# Reading a nanobody interface on a mycobacterial ester cyclase

A glutamate projects from a helix of the target, an ester cyclase from Mycobacteriaceae, and its negative charge stands out at a site made mostly of uncharged residues. The binder is a nanobody, and numbering runs sequentially along each chain, without an antibody scheme.

Target sequence: MASTRAELEDLYRRYLNACNDHDIDRMSTFYSGAIRVNDSPMPPGAVAEQFAPIFAAFPDWRWEVRGLAIDGDLISLRFEVGGTHLGTFAGVPGTNRRVSIPEFTIYRVEDQLFADVWDLSDMTSLLAQISH

Starting nanobody: QVQLVESGGGLVRTGGSLRLSCAASGSIVGDYIVKWYRQAPGLQREWIATIYRKYPPEYASSVEGRFTGSRENEETVYLYLNNLEPEDTAVYYCEVFLPLLQLNYWGQGTQVTVSS

Predicted starting complex, target first:
Amino acid sequence: MASTRAELEDLYRRYLNACNDHDIDRMSTFYSGAIRVNDSPMPPGAVAEQFAPIFAAFPDWRWEVRGLAIDGDLISLRFEVGGTHLGTFAGVPGTNRRVSIPEFTIYRVEDQLFADVWDLSDMTSLLAQISH
Amino acid sequence: QVQLVESGGGLVRTGGSLRLSCAASGSIVGDYIVKWYRQAPGLQREWIATIYRKYPPEYASSVEGRFTGSRENEETVYLYLNNLEPEDTAVYYCEVFLPLLQLNYWGQGTQVTVSS
Repeated sequence: MASTRAELEDLYRRYLNACNDHDIDRMSTFYSGAIRVNDSPMPPGAVAEQFAPIFAAFPDWRWEVRGLAIDGDLISLRFEVGGTHLGTFAGVPGTNRRVSIPEFTIYRVEDQLFADVWDLSDMTSLLAQISH
Repeated sequence: QVQLVESGGGLVRTGGSLRLSCAASGSIVGDYIVKWYRQAPGLQREWIATIYRKYPPEYASSVEGRFTGSRENEETVYLYLNNLEPEDTAVYYCEVFLPLLQLNYWGQGTQVTVSS
């Protein structure tokens, strides 16, 4: 059965809470065993573990929702994301600078799990903000 | 700035072994996914292995059971090539890849030549 809009909103709220708690283990429970990230298959644990370097470098990294749309089984998000650059990131030691960038993500949900994630964030801007 | 260097290639006989390495300055290799590819003359680049930060490695079926990837320190990822066959002759490349950061670094490759 297809999920209702209310069910998808609840699913996303719970996932976002895990993300903003930096709870990699809890995040991984939201991913389908067959999840694809930007069209590439990836094991759920590997998907979640990719966030570890970001959380280590920016201990206060936070996703702030700026727009949310749900259509069928798709959840579309526009975020403002950022934190304080305290650890090494992309070879750059912590600068104590605050960073903020936009991020857009589309999730396709199947059986209350994320089966596809399409993500784009402004990493060029992030790197510029910490290299200045 | 990240500089990525593959090494460990060479000439070996059928059935021989080599250890390739992929090293990057600033410990970036230790923090990111490392993918190995190879390109034989006249063919397209072929994915052969993915070495995750903490998740078990994945391999292409053509090399599974013969090639083993590992992270032995924070600066270097290795690919052990065992039971080499002439069909394994290729230039081997590593790529540092983190999709969420959209950062891709490639080395210039290391030649592996397997003789009869």

Structures and outcomes are computed, not measured: each effect comes from comparing interface scores of predicted complexes.

Initially, the binder's CDR2 lies against target Pro43, Gly45, Ala46 and that glutamate, Glu49. CDR3 reaches target Gln50, Phe51, Phe89, Ser121 and Met123, while CDR1 touches Gln50 and Ala90. Each step alters the running best, which only a superior design replaces.

## Step 1: E58S

E58S leaves the score essentially unchanged. The binder's Glu58, in CDR2, rests against target Pro43, whereas the shorter serine finds no lasting partner. That contact appears dispensable, and the starting design remains the running best.

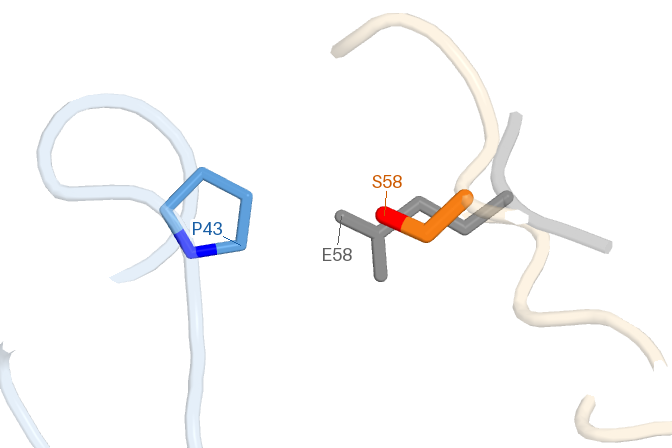
E58S near target Pro43, with the old side chain gray, the new one orange and target residues blue. The close-ups each come from a single predicted structure, whose polar contacts are dashed; some don't hold up in repeat predictions, and the text doesn't count them.

## Step 2: K54H+L101W

With K54H+L101W, the design ties with the running best and is set aside. In CDR2, His54 keeps the lysine's contact with target Glu49 and adds hydrogen bonds to it. In CDR3, Leu101 touches target Phe89 and Met123; tryptophan exchanges Phe89 for Phe51 and Ile54 and hydrogen-bonds to the Gln50 backbone. Neighboring binder residues gain contacts too, so a busier interface need not be a better one.

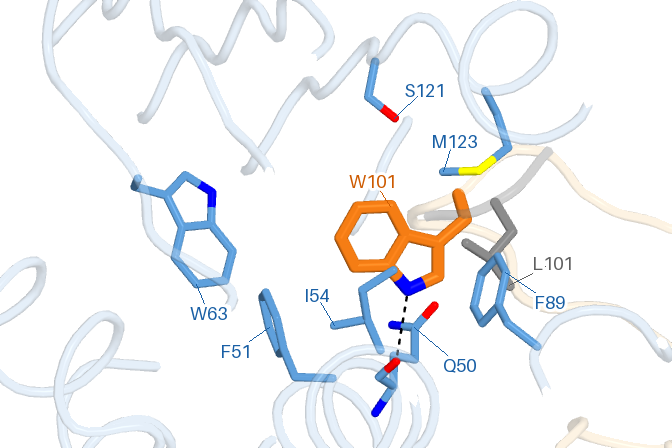
L101W among target Gln50, Phe51, Ile54, Phe89 and Met123.

## Step 3: Y52T

Y52T is far inferior by the score and is dropped. The binder's Tyr52, in CDR2, lies against target Pro43 and Ala46, but with threonine the model cannot place the nanobody reliably. Aromatic rings stack well on proline, and a short, branched side chain probably cannot cover this surface.

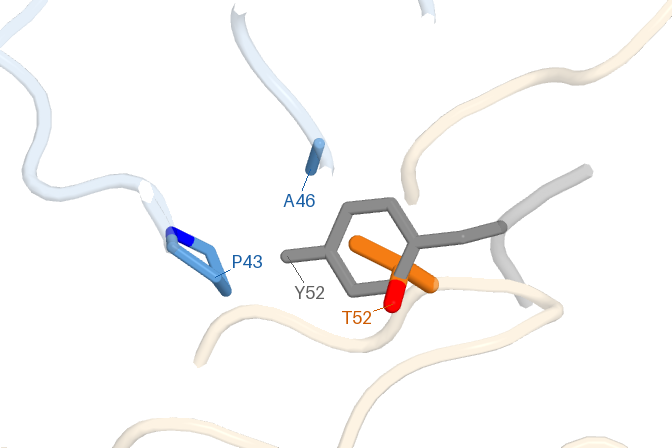
Y52T beside target Pro43 and Ala46.

## Step 4: E58M+L101M+L103M

The score rates E58M+L101M+L103M far inferior, and all three are discarded. Beforehand, the binder's Glu58 touches target Pro43, Leu101 touches Phe89 and Met123, and Leu103 in CDR3 has no stable partner. Afterward, no dependable binding arrangement emerges. Flexible methionines may define the CDR3 surface less well than leucines, but no single substitution can be blamed.

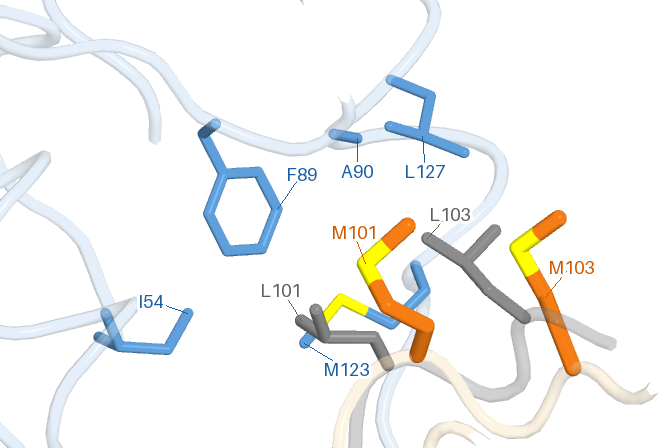
L101M and L103M near target Ile54, Phe89, Met123 and Leu127.

## Step 5: Q102V

Q102V makes no real difference to the score and is not kept. The binder's Gln102, in CDR3, only grazes target Asp119, Leu120, Ser121 and Met123, and valine makes no persistent contact. Such glancing contacts seem to contribute little in this design.

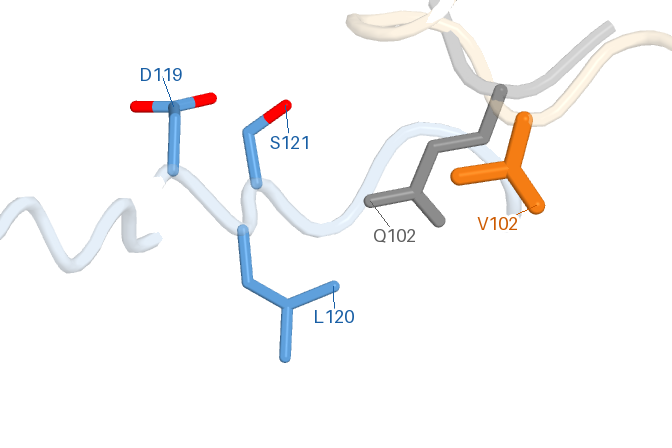
Q102V next to target Asp119, Leu120 and Ser121.

## Step 6: R53E

By the score, R53E is inferior, so arginine stays. The binder's Arg53, in CDR2, lies against target Glu49 and forms a salt bridge with it. With glutamate there, the predicted placement becomes uncertain. Repulsion between two neighboring carboxylates is a likely cause.

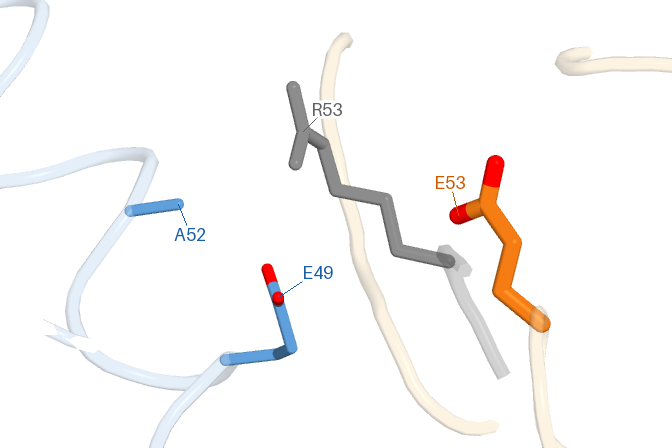
R53E near target Glu49 and Ala52.

## Step 7: Y55N+L101F

Y55N+L101F is superior by the score and becomes the running best. In CDR2, Tyr55 covers target Pro43, Gly45 and Ala46, whereas asparagine hydrogen-bonds to the Ala46 backbone. In CDR3, Phe101 gives up the leucine's contact with target Phe89, keeps Met123 and adds Gln50, Phe51 and Ile54, a largely nonpolar setting suited to a ring.

Elsewhere, the binder's Lys54 gains a salt bridge to target Glu49, Pro99 reaches Met42 and Leu100 reaches Val37, while Glu58 leaves Pro43. The nanobody seems to settle differently, and the credit belongs to the pair.

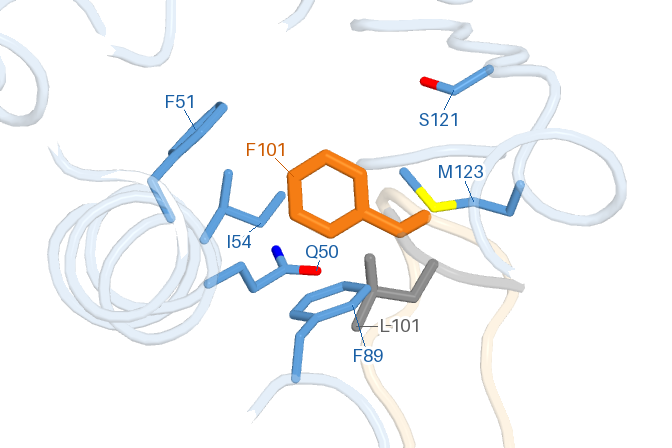
L101F among target Gln50, Phe51, Ile54, Phe89 and Met123.

## Step 8: Y32W

Y32W also proves superior by the score and is carried forward. The binder's Tyr32, in CDR1, only brushes target Ala90. Tryptophan sits against Pro53, Phe89 and Ala90, and the binder's Leu98 now meets Pro53 as well. The larger ring plausibly covers a nonpolar patch that tyrosine leaves exposed.

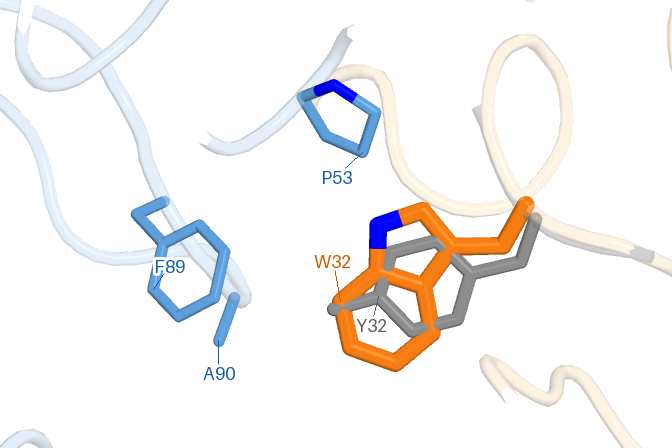
Y32W with target Pro53, Phe89 and Ala90.

## Step 9: P99V

P99V yields a design inferior by the score, and proline is retained. The binder's Pro99, in CDR3, touches target Met42 and Gln50 and makes a backbone hydrogen bond to Asn38. Valine touches Val37 and Met42, and its backbone bonds to Gln50 instead. The adjacent Leu100 loses its own backbone bond to target Asn38 and its contacts with Val117 and Asp119. Proline's rigidity probably holds the loop in a shape that fits these strands.

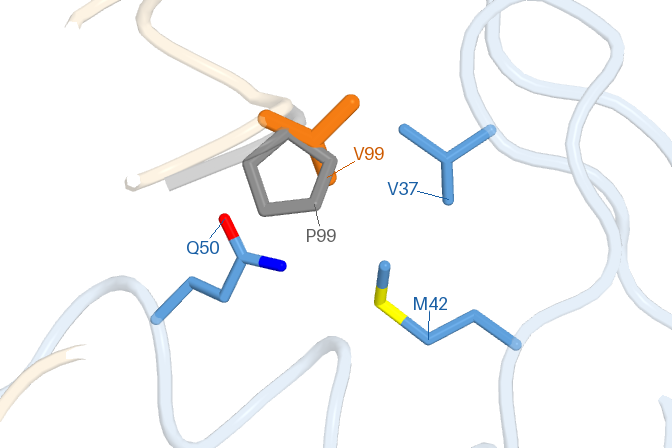
P99V beside target Val37, Met42 and Gln50.

## Step 10: D31R

The score is about level after D31R, so the running best stands. The binder's Asp31, in CDR1, scarcely reaches target Pro53, while the longer arginine lies against it. This modest contact, with no salt bridge, apparently adds little.

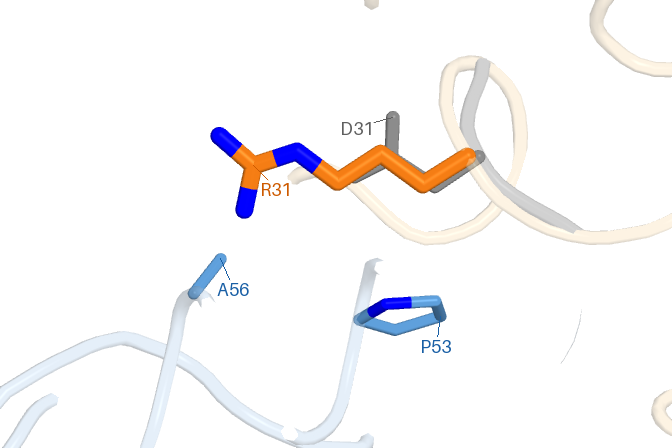
D31R near target Pro53 and Ala56.

## Step 11: Y52W+N55D

Y52W+N55D is neither superior nor inferior by the score and is not adopted. The binder's Trp52 keeps the tyrosine's contacts with target Pro43 and Ala46 and adds Met42. Asp55, like asparagine, touches Pro43 and bonds to the Ala46 backbone, while the binder's Leu100 loses target Val117. Read alongside Y52T, this suggests that position 52 needs a ring but tolerates a larger one.

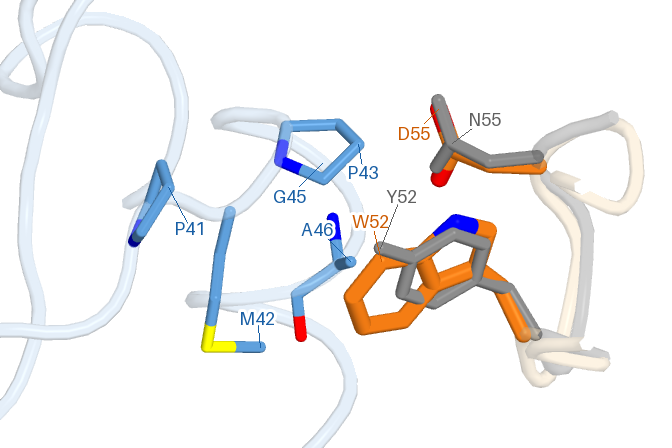
Y52W and N55D around target Met42, Pro43, Gly45 and Ala46.

## Step 12: I28V+D31R+N55D

Together, I28V+D31R+N55D give a design superior by the score, the new running best. In CDR1, Val28 touches target Ala90 as isoleucine does, and Arg31 again rests on Pro53. Asp55 preserves the contact with target Pro43 and the bond to the Ala46 backbone.

Aspartate may suit the exposed backbone NH groups at the start of this helix. However, D31R alone and N55D with Y52W are both neutral, and I28V is never isolated, so the source of the gain is unresolved.

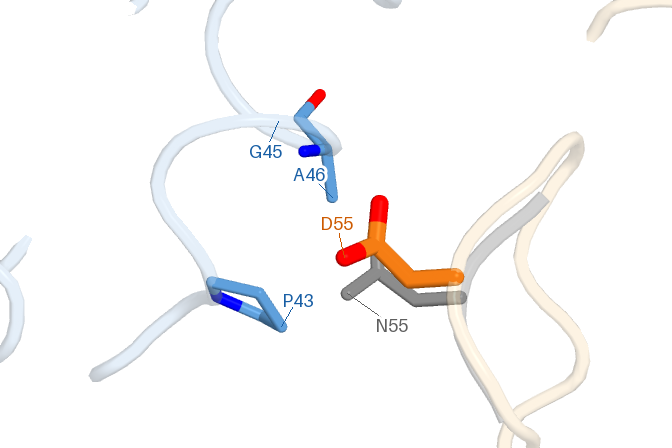
N55D beside target Pro43, Gly45 and Ala46.

## Step 13: F97S

F97S comes out superior by the score and joins the running best. Neither phenylalanine nor serine at this CDR3 position contacts the target steadily. Elsewhere, the binder's Ile33 gains target Met42 and Gln50, while Pro99 loses Gln50. Removing bulk may let the loops settle more favorably, an indirect effect that the contacts do not establish.

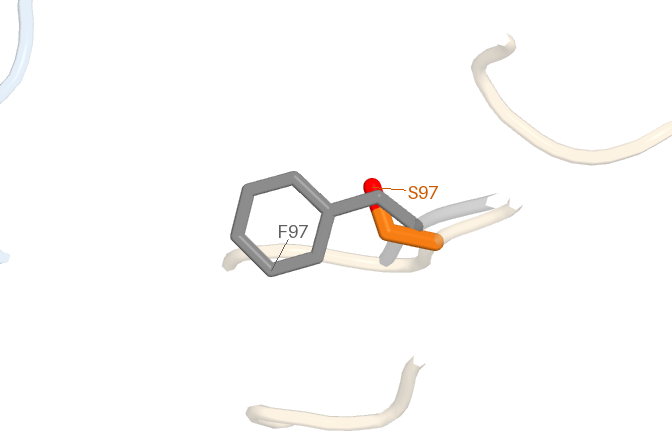
F97S, with no target residue close enough to be drawn.

## Step 14: G26Q+P99T

G26Q+P99T is judged inferior by the score, and neither is kept. In CDR1, Gly26 skims target Thr88 and Gly91, whereas glutamine has no regular partner. Thr99 hydrogen-bonds to target Gln50 but lacks the proline's Asn38 bond and Met42 contact. The binder's Leu100 loses target Val117, although Leu98 gains Phe89. The resemblance to P99V points toward the missing proline, but G26Q may contribute.

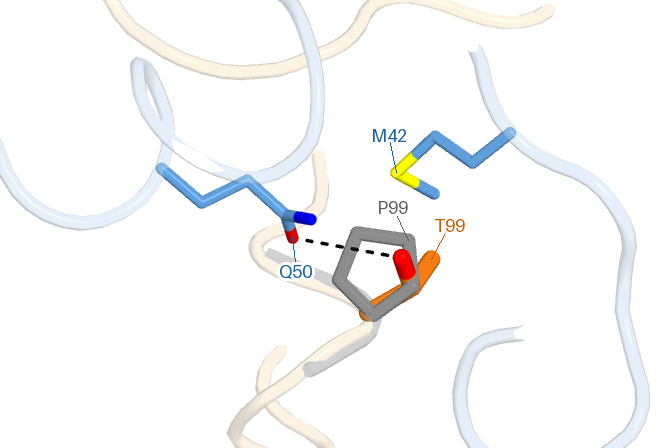
P99T near target Met42 and Gln50.

## Step 15: F101W

F101W leaves the score much as it was, and phenylalanine stays. Both binder rings touch target Phe51, Ile54 and Met123. Tryptophan adds Asp119 and Ser121 and replaces packing against Gln50 with a hydrogen bond to its backbone. The pocket seems to accept either ring without rewarding extra size.

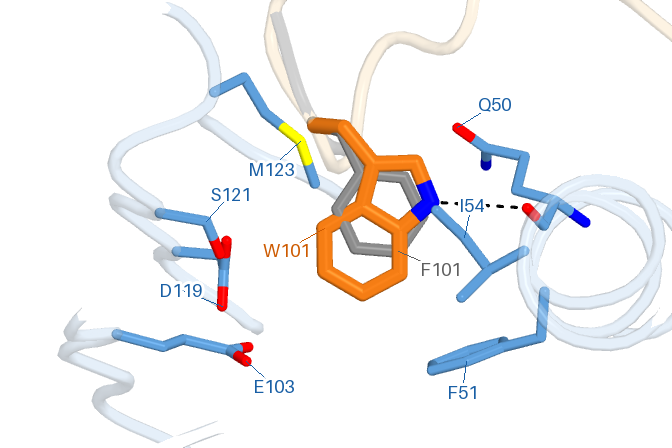
F101W among target Gln50, Phe51, Ile54, Asp119, Ser121 and Met123.

## Step 16: R53P+D55N

For R53P+D55N the score is effectively even, and the running best is unchanged. The binder's Pro53 gives up the arginine's salt bridge to target Glu49. Asn55 keeps the bond to the Ala46 backbone but loses Pro43. The bridge thus appears dispensable here, perhaps because the binder's Lys54 can also pair with Glu49. R53E therefore more likely fails through repulsion than through the lost bridge alone.

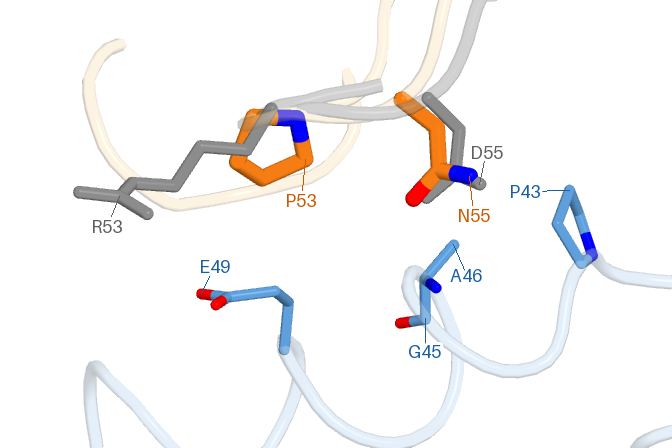
R53P and D55N near target Pro43, Gly45, Ala46 and Glu49.

## What this target wants from a binder

The overall best is the design from step 13, carrying I28V+D31R+Y32W+Y55D+F97S+L101F. It is far superior to the start by the score, and its interface is predicted with confidence.

Final nanobody: QVQLVESGGGLVRTGGSLRLSCAASGSVVGRWIVKWYRQAPGLQREWIATIYRKDPPEYASSVEGRFTGSRENEETVYLYLNNLEPEDTAVYYCEVSLPLFQLNYWGQGTQVTVSS

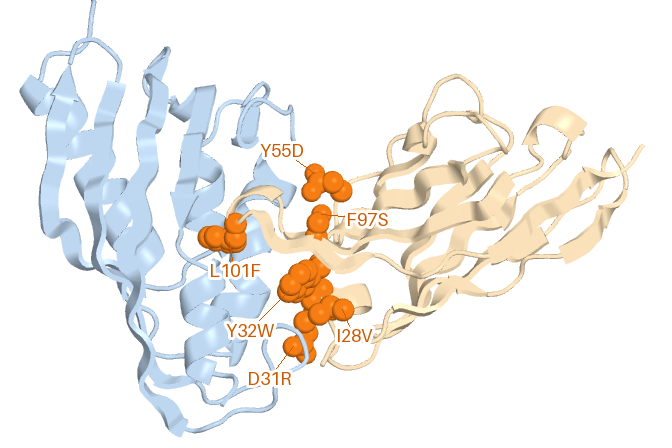
The final complex, with the target pale blue, the binder pale orange and side chains that differ from the start as orange spheres.

In CDR3, the predictions favor proline at binder position 99, where it and Leu100 make backbone bonds to target Asn38. Leu100 also covers target Val37, Phe51, Val117 and Asp119, though it is never varied. An aromatic ring at 101 suits target Phe51, Ile54 and Met123, and serine is preferred to phenylalanine at 97.

In CDR1, they favor tryptophan at 32, against target Pro53 and Ala90. In CDR2, they favor an aromatic residue at 52 over target Pro43 and Ala46, and accept aspartate or asparagine at 55 to bond with the Ala46 backbone. Positive side chains at 53 and 54 complement target Glu49, although the one at 53 appears optional.

The changes to avoid, on these predictions, are shrinking binder Tyr52 to threonine, placing an acid at 53, replacing Pro99, and introducing methionines together at 58, 101 and 103.